Designing a nanobody against a Ditylenchus destructor DUF4440 protein

Target, the DUF4440 domain-containing protein from Ditylenchus destructor: MPLSQTEIDSLINDFIEKFDQGMAKHDAKALAELYHPHATFVTTGVKCDYGREAILKALKLFLESVPPLFKMHPELNVEAGNGEYLITRGYYTWKDATKRPYEIIFKKGSDGKYLAYHDEMGV

Starting nanobody, numbered sequentially rather than by an antibody scheme: DVQLQESGGGLVQAGGSLRLSCAASGSSGRFLAMGWWRQAPGKEREFVARIFGGEYTDLADSVKGRFTISIDSAENTLALQMNRLKPEDTAVYYCFAILNEKYWGQGTQVTVSS

All structures and effects on binding here are computed predictions, and none has been tested by experiment.

Trial 1. G53->I in CDR2 and N100->L in CDR3 together give a poorer predicted binder. In the starting design, G53 only grazes target V123, and N100 sits at the edge of target K47, K57 and L61. With two bulkier hydrophobic side chains, the nanobody cannot be placed reliably, so there are no new contacts to show which mutation is responsible. The starting sequence remains the working design.

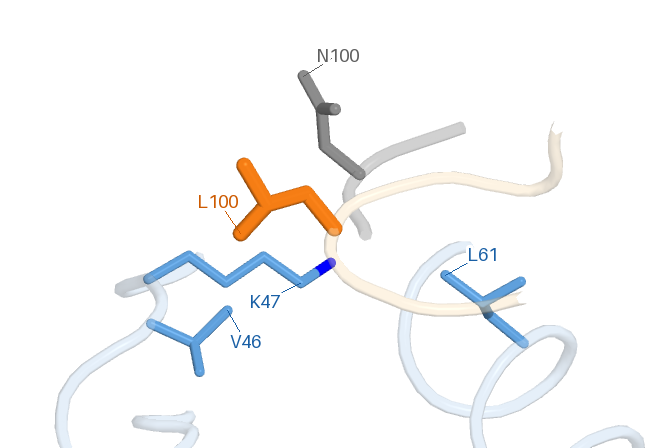
N100->L is shown with the old side chain in gray, the new one in orange, and target V46, K47 and L61 in blue. These views use one predicted model apiece and draw its polar contacts as dashes; the text goes by what most predictions agree on, which may be fewer bonds.

Trial 2. With G29->S in CDR1, F52->I and G53->L in CDR2, and I98->P in CDR3, the modelled interface deteriorates sharply. Beforehand, F52 nestles among target F62, S65, W94 and V123, I98 rests against target L61, and both glycines make only marginal contact. The variant has no dependable binding position. Losing an aromatic ring or constraining CDR3 with proline could each be costly, but their effects cannot be separated, and all four mutations are dropped.

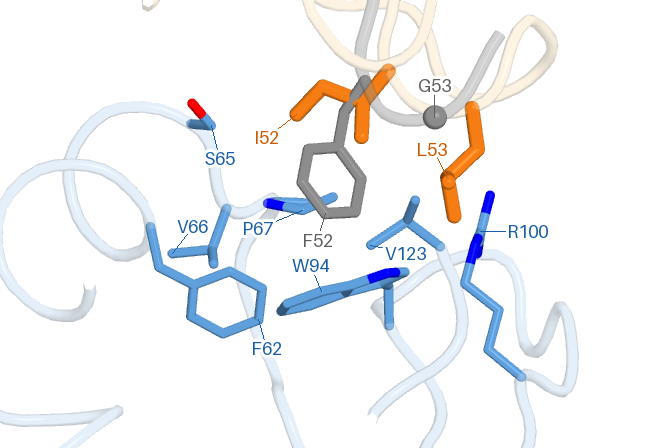
F52->I and G53->L are shown near target F62, W94 and V123, with the variant laid onto the earlier design's pose.

Trial 3. E55->D in CDR2 makes a better predicted binder. Glutamate forms a salt bridge with target R100, and aspartate keeps it with a side chain one methylene shorter. The shorter acid may give up less flexibility when it pairs, although the contacts themselves do not explain the gain. D55 enters the working design.

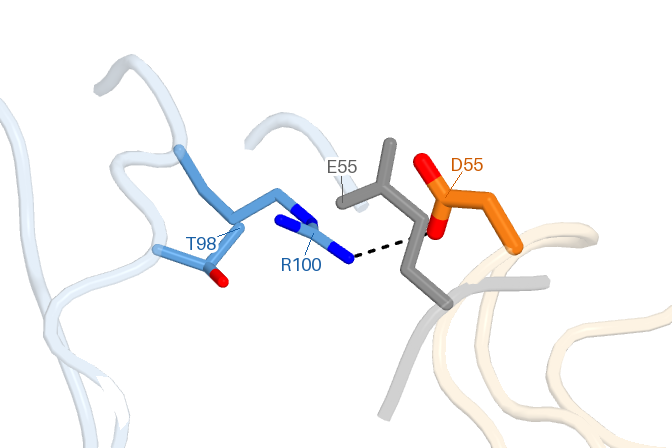
E55->D is shown beside target T98 and R100.

Trial 4. Combining A33->L in CDR1, F52->W in CDR2, and I98->S and L99->I in CDR3 yields a much poorer predicted binder. In the working design, A33 brushes target S65, F52 fills the patch around target F62 and W94, and I98 and L99 lie against target L61 and K47, respectively. The variant's placement is too uncertain to interpret. Crowding from the larger residues and loss of hydrophobic contact at binder position 98 are both plausible causes. None of these mutations is kept.

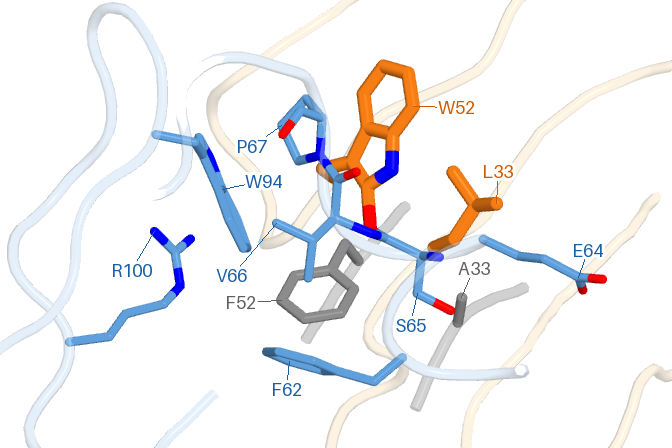
F52->W and A33->L are shown with target residues including F62, S65 and W94.

Trial 5. When F52->G is made alone in CDR2, the modelled interface deteriorates. The ring contacts target F62, S65, V66, W94 and V123, whereas glycine hardly reaches S65. Other binder residues suffer too: L32 loses target V123, Y56 loses target W94, and D55 loses its salt bridge. New contacts from binder A33 and I98 to target S65 and E64 do not compensate. A hydrophobic side chain here appears to steady the surrounding interface, and F52 stays.

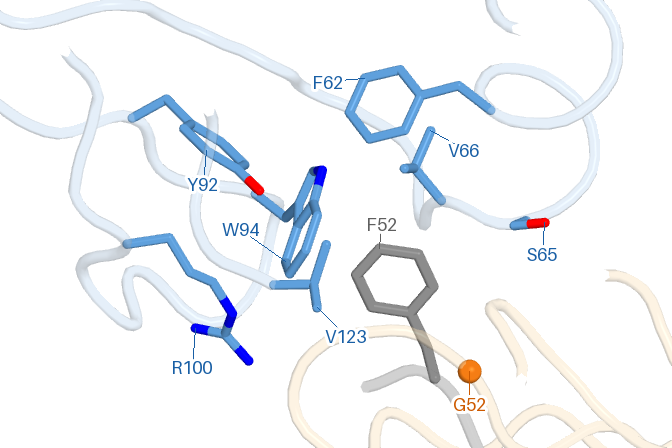
F52->G is shown among target F62, S65, V66, W94 and V123.

Trial 6. E101->D in CDR3 leaves predicted binding about the same. Glutamate makes a salt bridge with target K57, while the shorter aspartate only skims target K57 and L61. That the bridge can go at no clear cost suggests it contributes little in this setting, as is common for charge pairs exposed to water. The working design keeps E101.

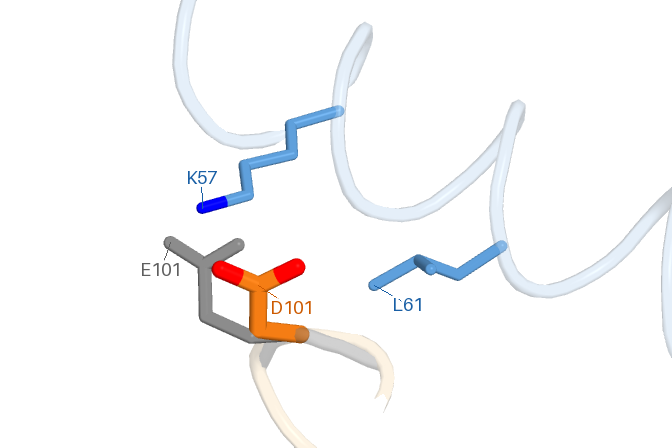
E101->D is shown next to target K57 and L61.

Trial 7. With L99->K and E101->D together in CDR3, the modelled interface improves. Leucine lies against target K47, whereas lysine settles against the neighboring V46, a reminder that its long hydrocarbon stem can make nonpolar contacts. This time D101 preserves the salt bridge to target K57. Since E101->D alone is neutral, the lysine is the likelier source of the gain. Both mutations are carried forward.

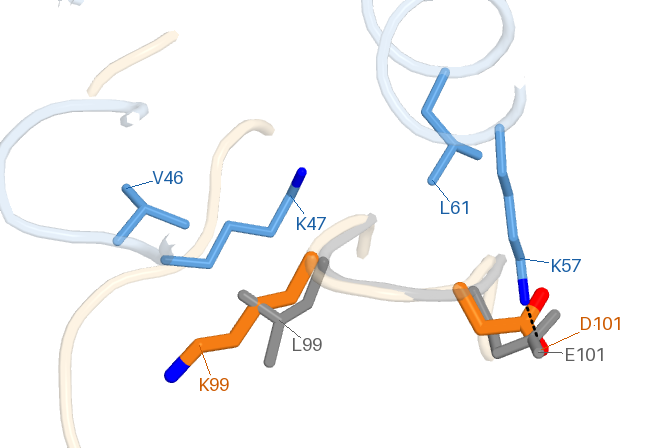
L99->K and E101->D are shown with target V46, K47, K57 and L61.

Trial 8. D101->E restores the original CDR3 glutamate, and the modelled interface is essentially unchanged. Either acid pairs with target K57, so side-chain length seems to matter little here. Because this variant retains K99, it also supports crediting the previous gain to L99->K. The working design continues with D101.

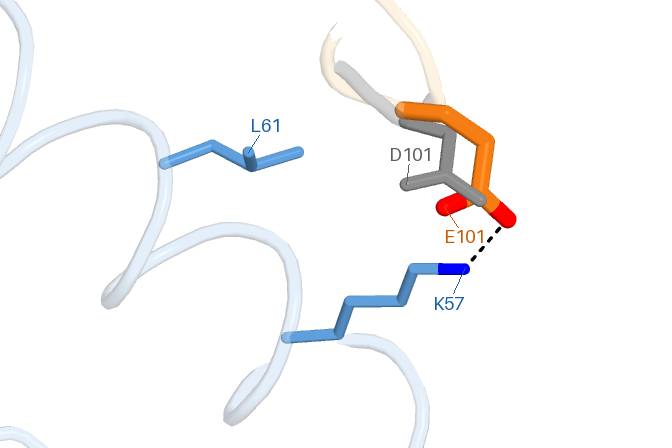
D101->E is shown alongside target K57 and L61.

Trial 9. F31->I in CDR1 produces a poorer predicted binder. Phenylalanine makes only glancing contact with target V46, and isoleucine has no consistent partner. Next door, binder R30 loses its hydrogen bond to the backbone of target T44, although it gains contact with target V123 and binder I98 gains target E64. The ring may help shape CDR1, which would explain why a residue with so little direct contact matters. F31 is retained.

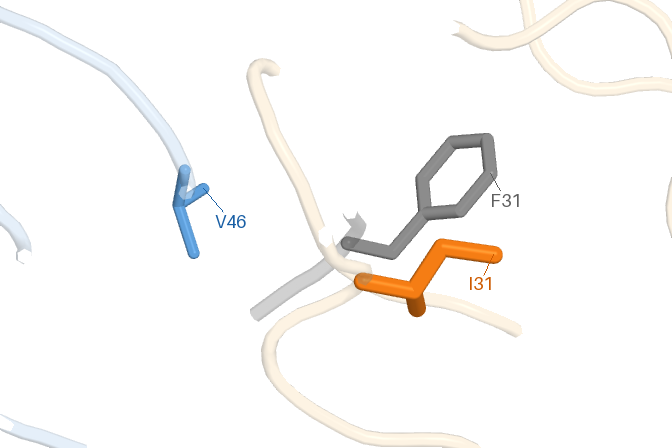
F31->I is shown near target V46.

Trial 10. F52->G and Y56->D in CDR2, with N100->Q and K102->S in CDR3, make a far poorer predicted binder. Besides the F52 ring, this removes a tyrosine that contacts target P67, W94 and D96 and hydrogen-bonds to the last, as well as a lysine that pairs with target E64. Binder N100 has little contact to lose. No trustworthy arrangement of the complex emerges. F52->G is harmful alone, and the other mutations probably add to the damage. The working design is unchanged.

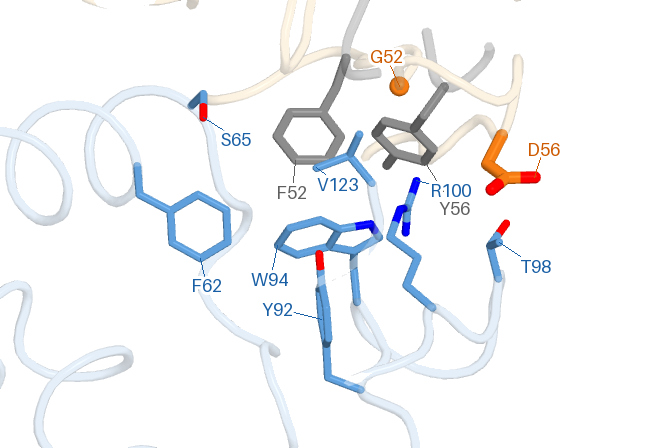
Y56->D and F52->G are shown with target residues including F62, W94 and R100.

Trial 11. After N100->M in CDR3, the modelled interface deteriorates. Asparagine lightly touches target K47, K57 and L61, while methionine presses against K47. The closer contact does not explain the loss, though a small polar residue may simply suit a site flanked by lysines better than a long nonpolar one. The binder keeps N100.

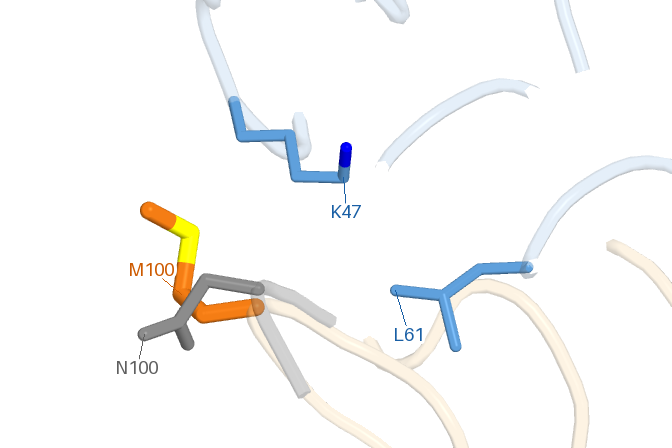
N100->M is shown beside target K47 and L61.

Trial 12. L32->F in CDR1 results in a poorer predicted binder. Leucine contacts target F62, S65 and V123. Phenylalanine keeps the first two and adds target K47 and L61, but it gives up V123, and binder Y56 comes away from target W94. The larger ring may shift how the nanobody sits, gaining local contact at the expense of CDR2. L32 remains.

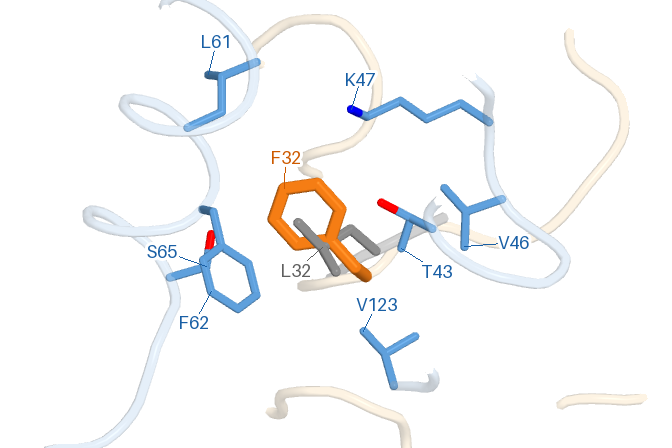
L32->F is shown among target K47, L61, F62, S65 and V123.

Trial 13. F52->L in CDR2 gives a better predicted binder. Leucine keeps contact with target S65 and W94 but loses F62 and V123, and binder R50 loses its hydrogen bond to the backbone of target E64. These losses offer no explanation for the improvement. Set beside the glycine result, it suggests that the position needs some hydrophobic bulk but not necessarily a ring. L52 joins the working design.

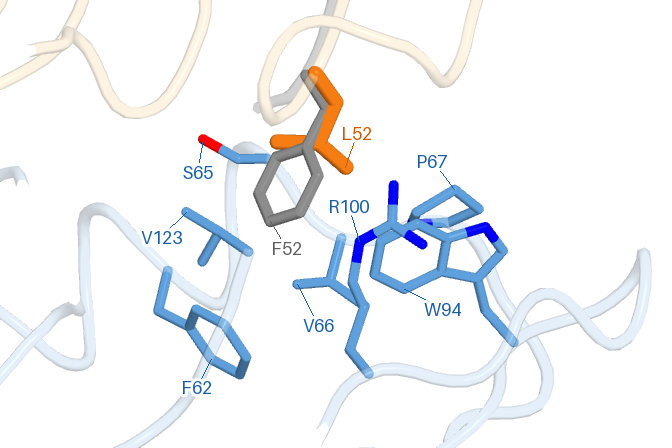
F52->L is shown with target F62, S65, W94 and V123.

Trial 14. With R30->W in CDR1, L52->F and G53->M in CDR2, and K99->W in CDR3, the modelled interface improves. R30's hydrogen bonds to the backbone of target T44, G45 and V123 give way to tryptophan packing against target T43, V46 and V123. F52 adds target F62, V66 and P67 to leucine's contacts. Where glycine only grazes target V123, M53 lies against target W94, R100 and V123, and its backbone hydrogen-bonds to R100. W99 covers target K47 as well as V46. Meanwhile, binder L32 trades target S65 and V123 for L61 and F62, and binder R50 loses a hydrogen bond to the backbone of target S65. Broader nonpolar coverage probably outweighs the lost hydrogen bonds, but no single mutation can be credited. All four are adopted.

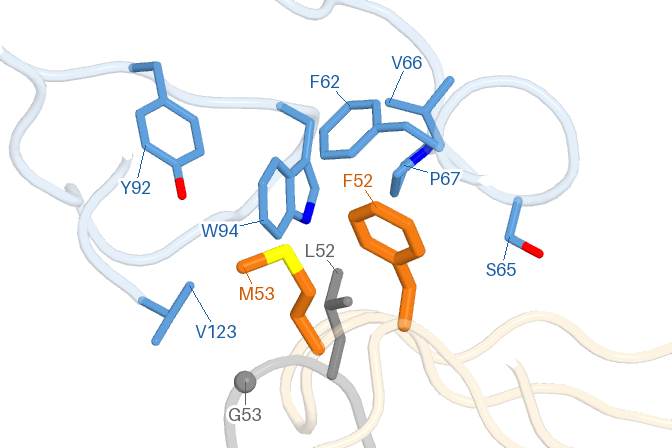
L52->F and G53->M are shown among target F62, S65, P67, W94 and V123.

Trial 15. Reverting W30->R in CDR1 and M53->G in CDR2 makes a poorer predicted binder. Arginine recovers hydrogen bonds to the backbone of target T44 and G45, but the tryptophan's packing is gone, and glycine scarcely reaches target R100 and V123. Binder L32 moves from target L61 back to S65 and V123, and binder R50 again bonds to the backbone of target E64. As a pair, W30 and M53 seem worth more than these recovered contacts, and both stay.

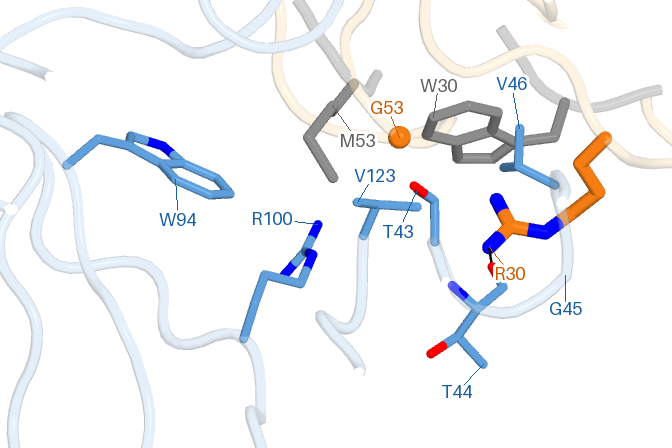
W30->R and M53->G are shown with target T43, V46, W94, R100 and V123.

Trial 16. When W30->R in CDR1 is paired with W99->K in CDR3, the modelled interface deteriorates greatly. R30 keeps target V123 and makes a backbone hydrogen bond with target G45, but gives up T43 and V46. K99 holds target V46 without K47. Although unmutated, binder M53 loses both its packing and its hydrogen bond with target R100. Binder L32 also loses target L61, while Y56 gains target D96. The two tryptophans may together help seat the other interface residues, and the working design keeps them.

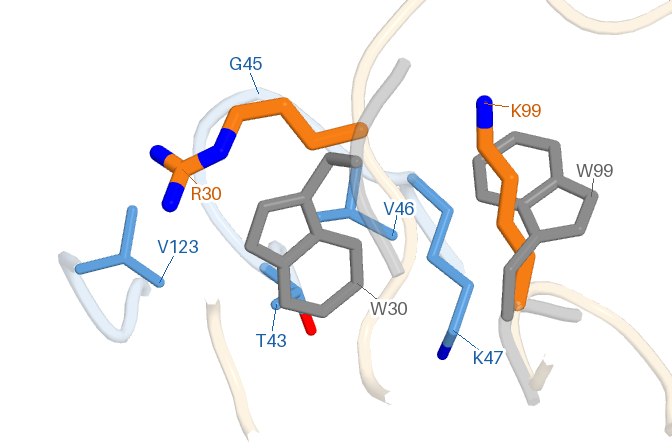
W30->R and W99->K are shown near target T43, G45, V46, K47 and V123.

The best design is the one from trial 14, a far better predicted binder than the start, with a confidently modelled interface. It carries R30->W, G53->M, E55->D, L99->W and E101->D.

Final sequence: DVQLQESGGGLVQAGGSLRLSCAASGSSGWFLAMGWWRQAPGKEREFVARIFMGDYTDLADSVKGRFTISIDSAENTLALQMNRLKPEDTAVYYCFAIWNDKYWGQGTQVTVSS

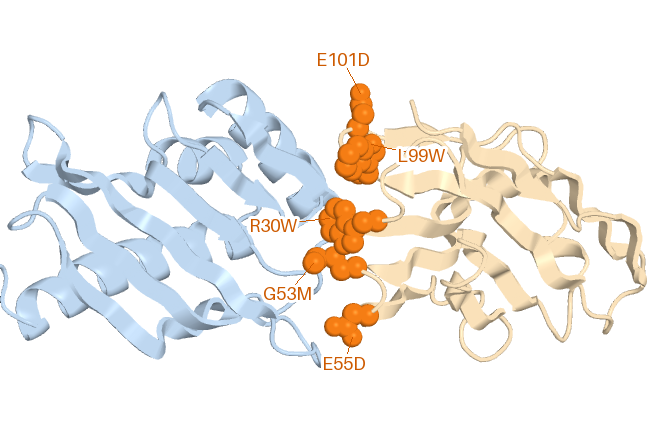
The whole final complex is shown with the target in pale blue, the binder in pale orange, and side chains that differ from the start as orange spheres.

The predictions favor a broad hydrophobic contact supported by complementary charges. At its center, binder position 52 needs a substantial nonpolar side chain, phenylalanine or leucine, facing target S65 and W94. Binder M53 and Y56 extend the coverage around W94, while L32 and I98 meet the target helix at L61 and F62. Tryptophans at binder positions 30 and 99 cover the strand surface around target V46, although they and M53 are supported only in combination.

Among the charges, the models prefer aspartate at binder position 55, opposite target R100. They accept either acid at position 101, near target K57, and pair binder K102 with target E64.

They disfavor glycine at binder position 52, phenylalanine at 32, isoleucine at 31 and methionine at 100, and especially removing both tryptophans or stripping several established contacts at once. Added contact at one residue does not guarantee better predicted binding, so each mutation is best judged along with what happens to its neighbors.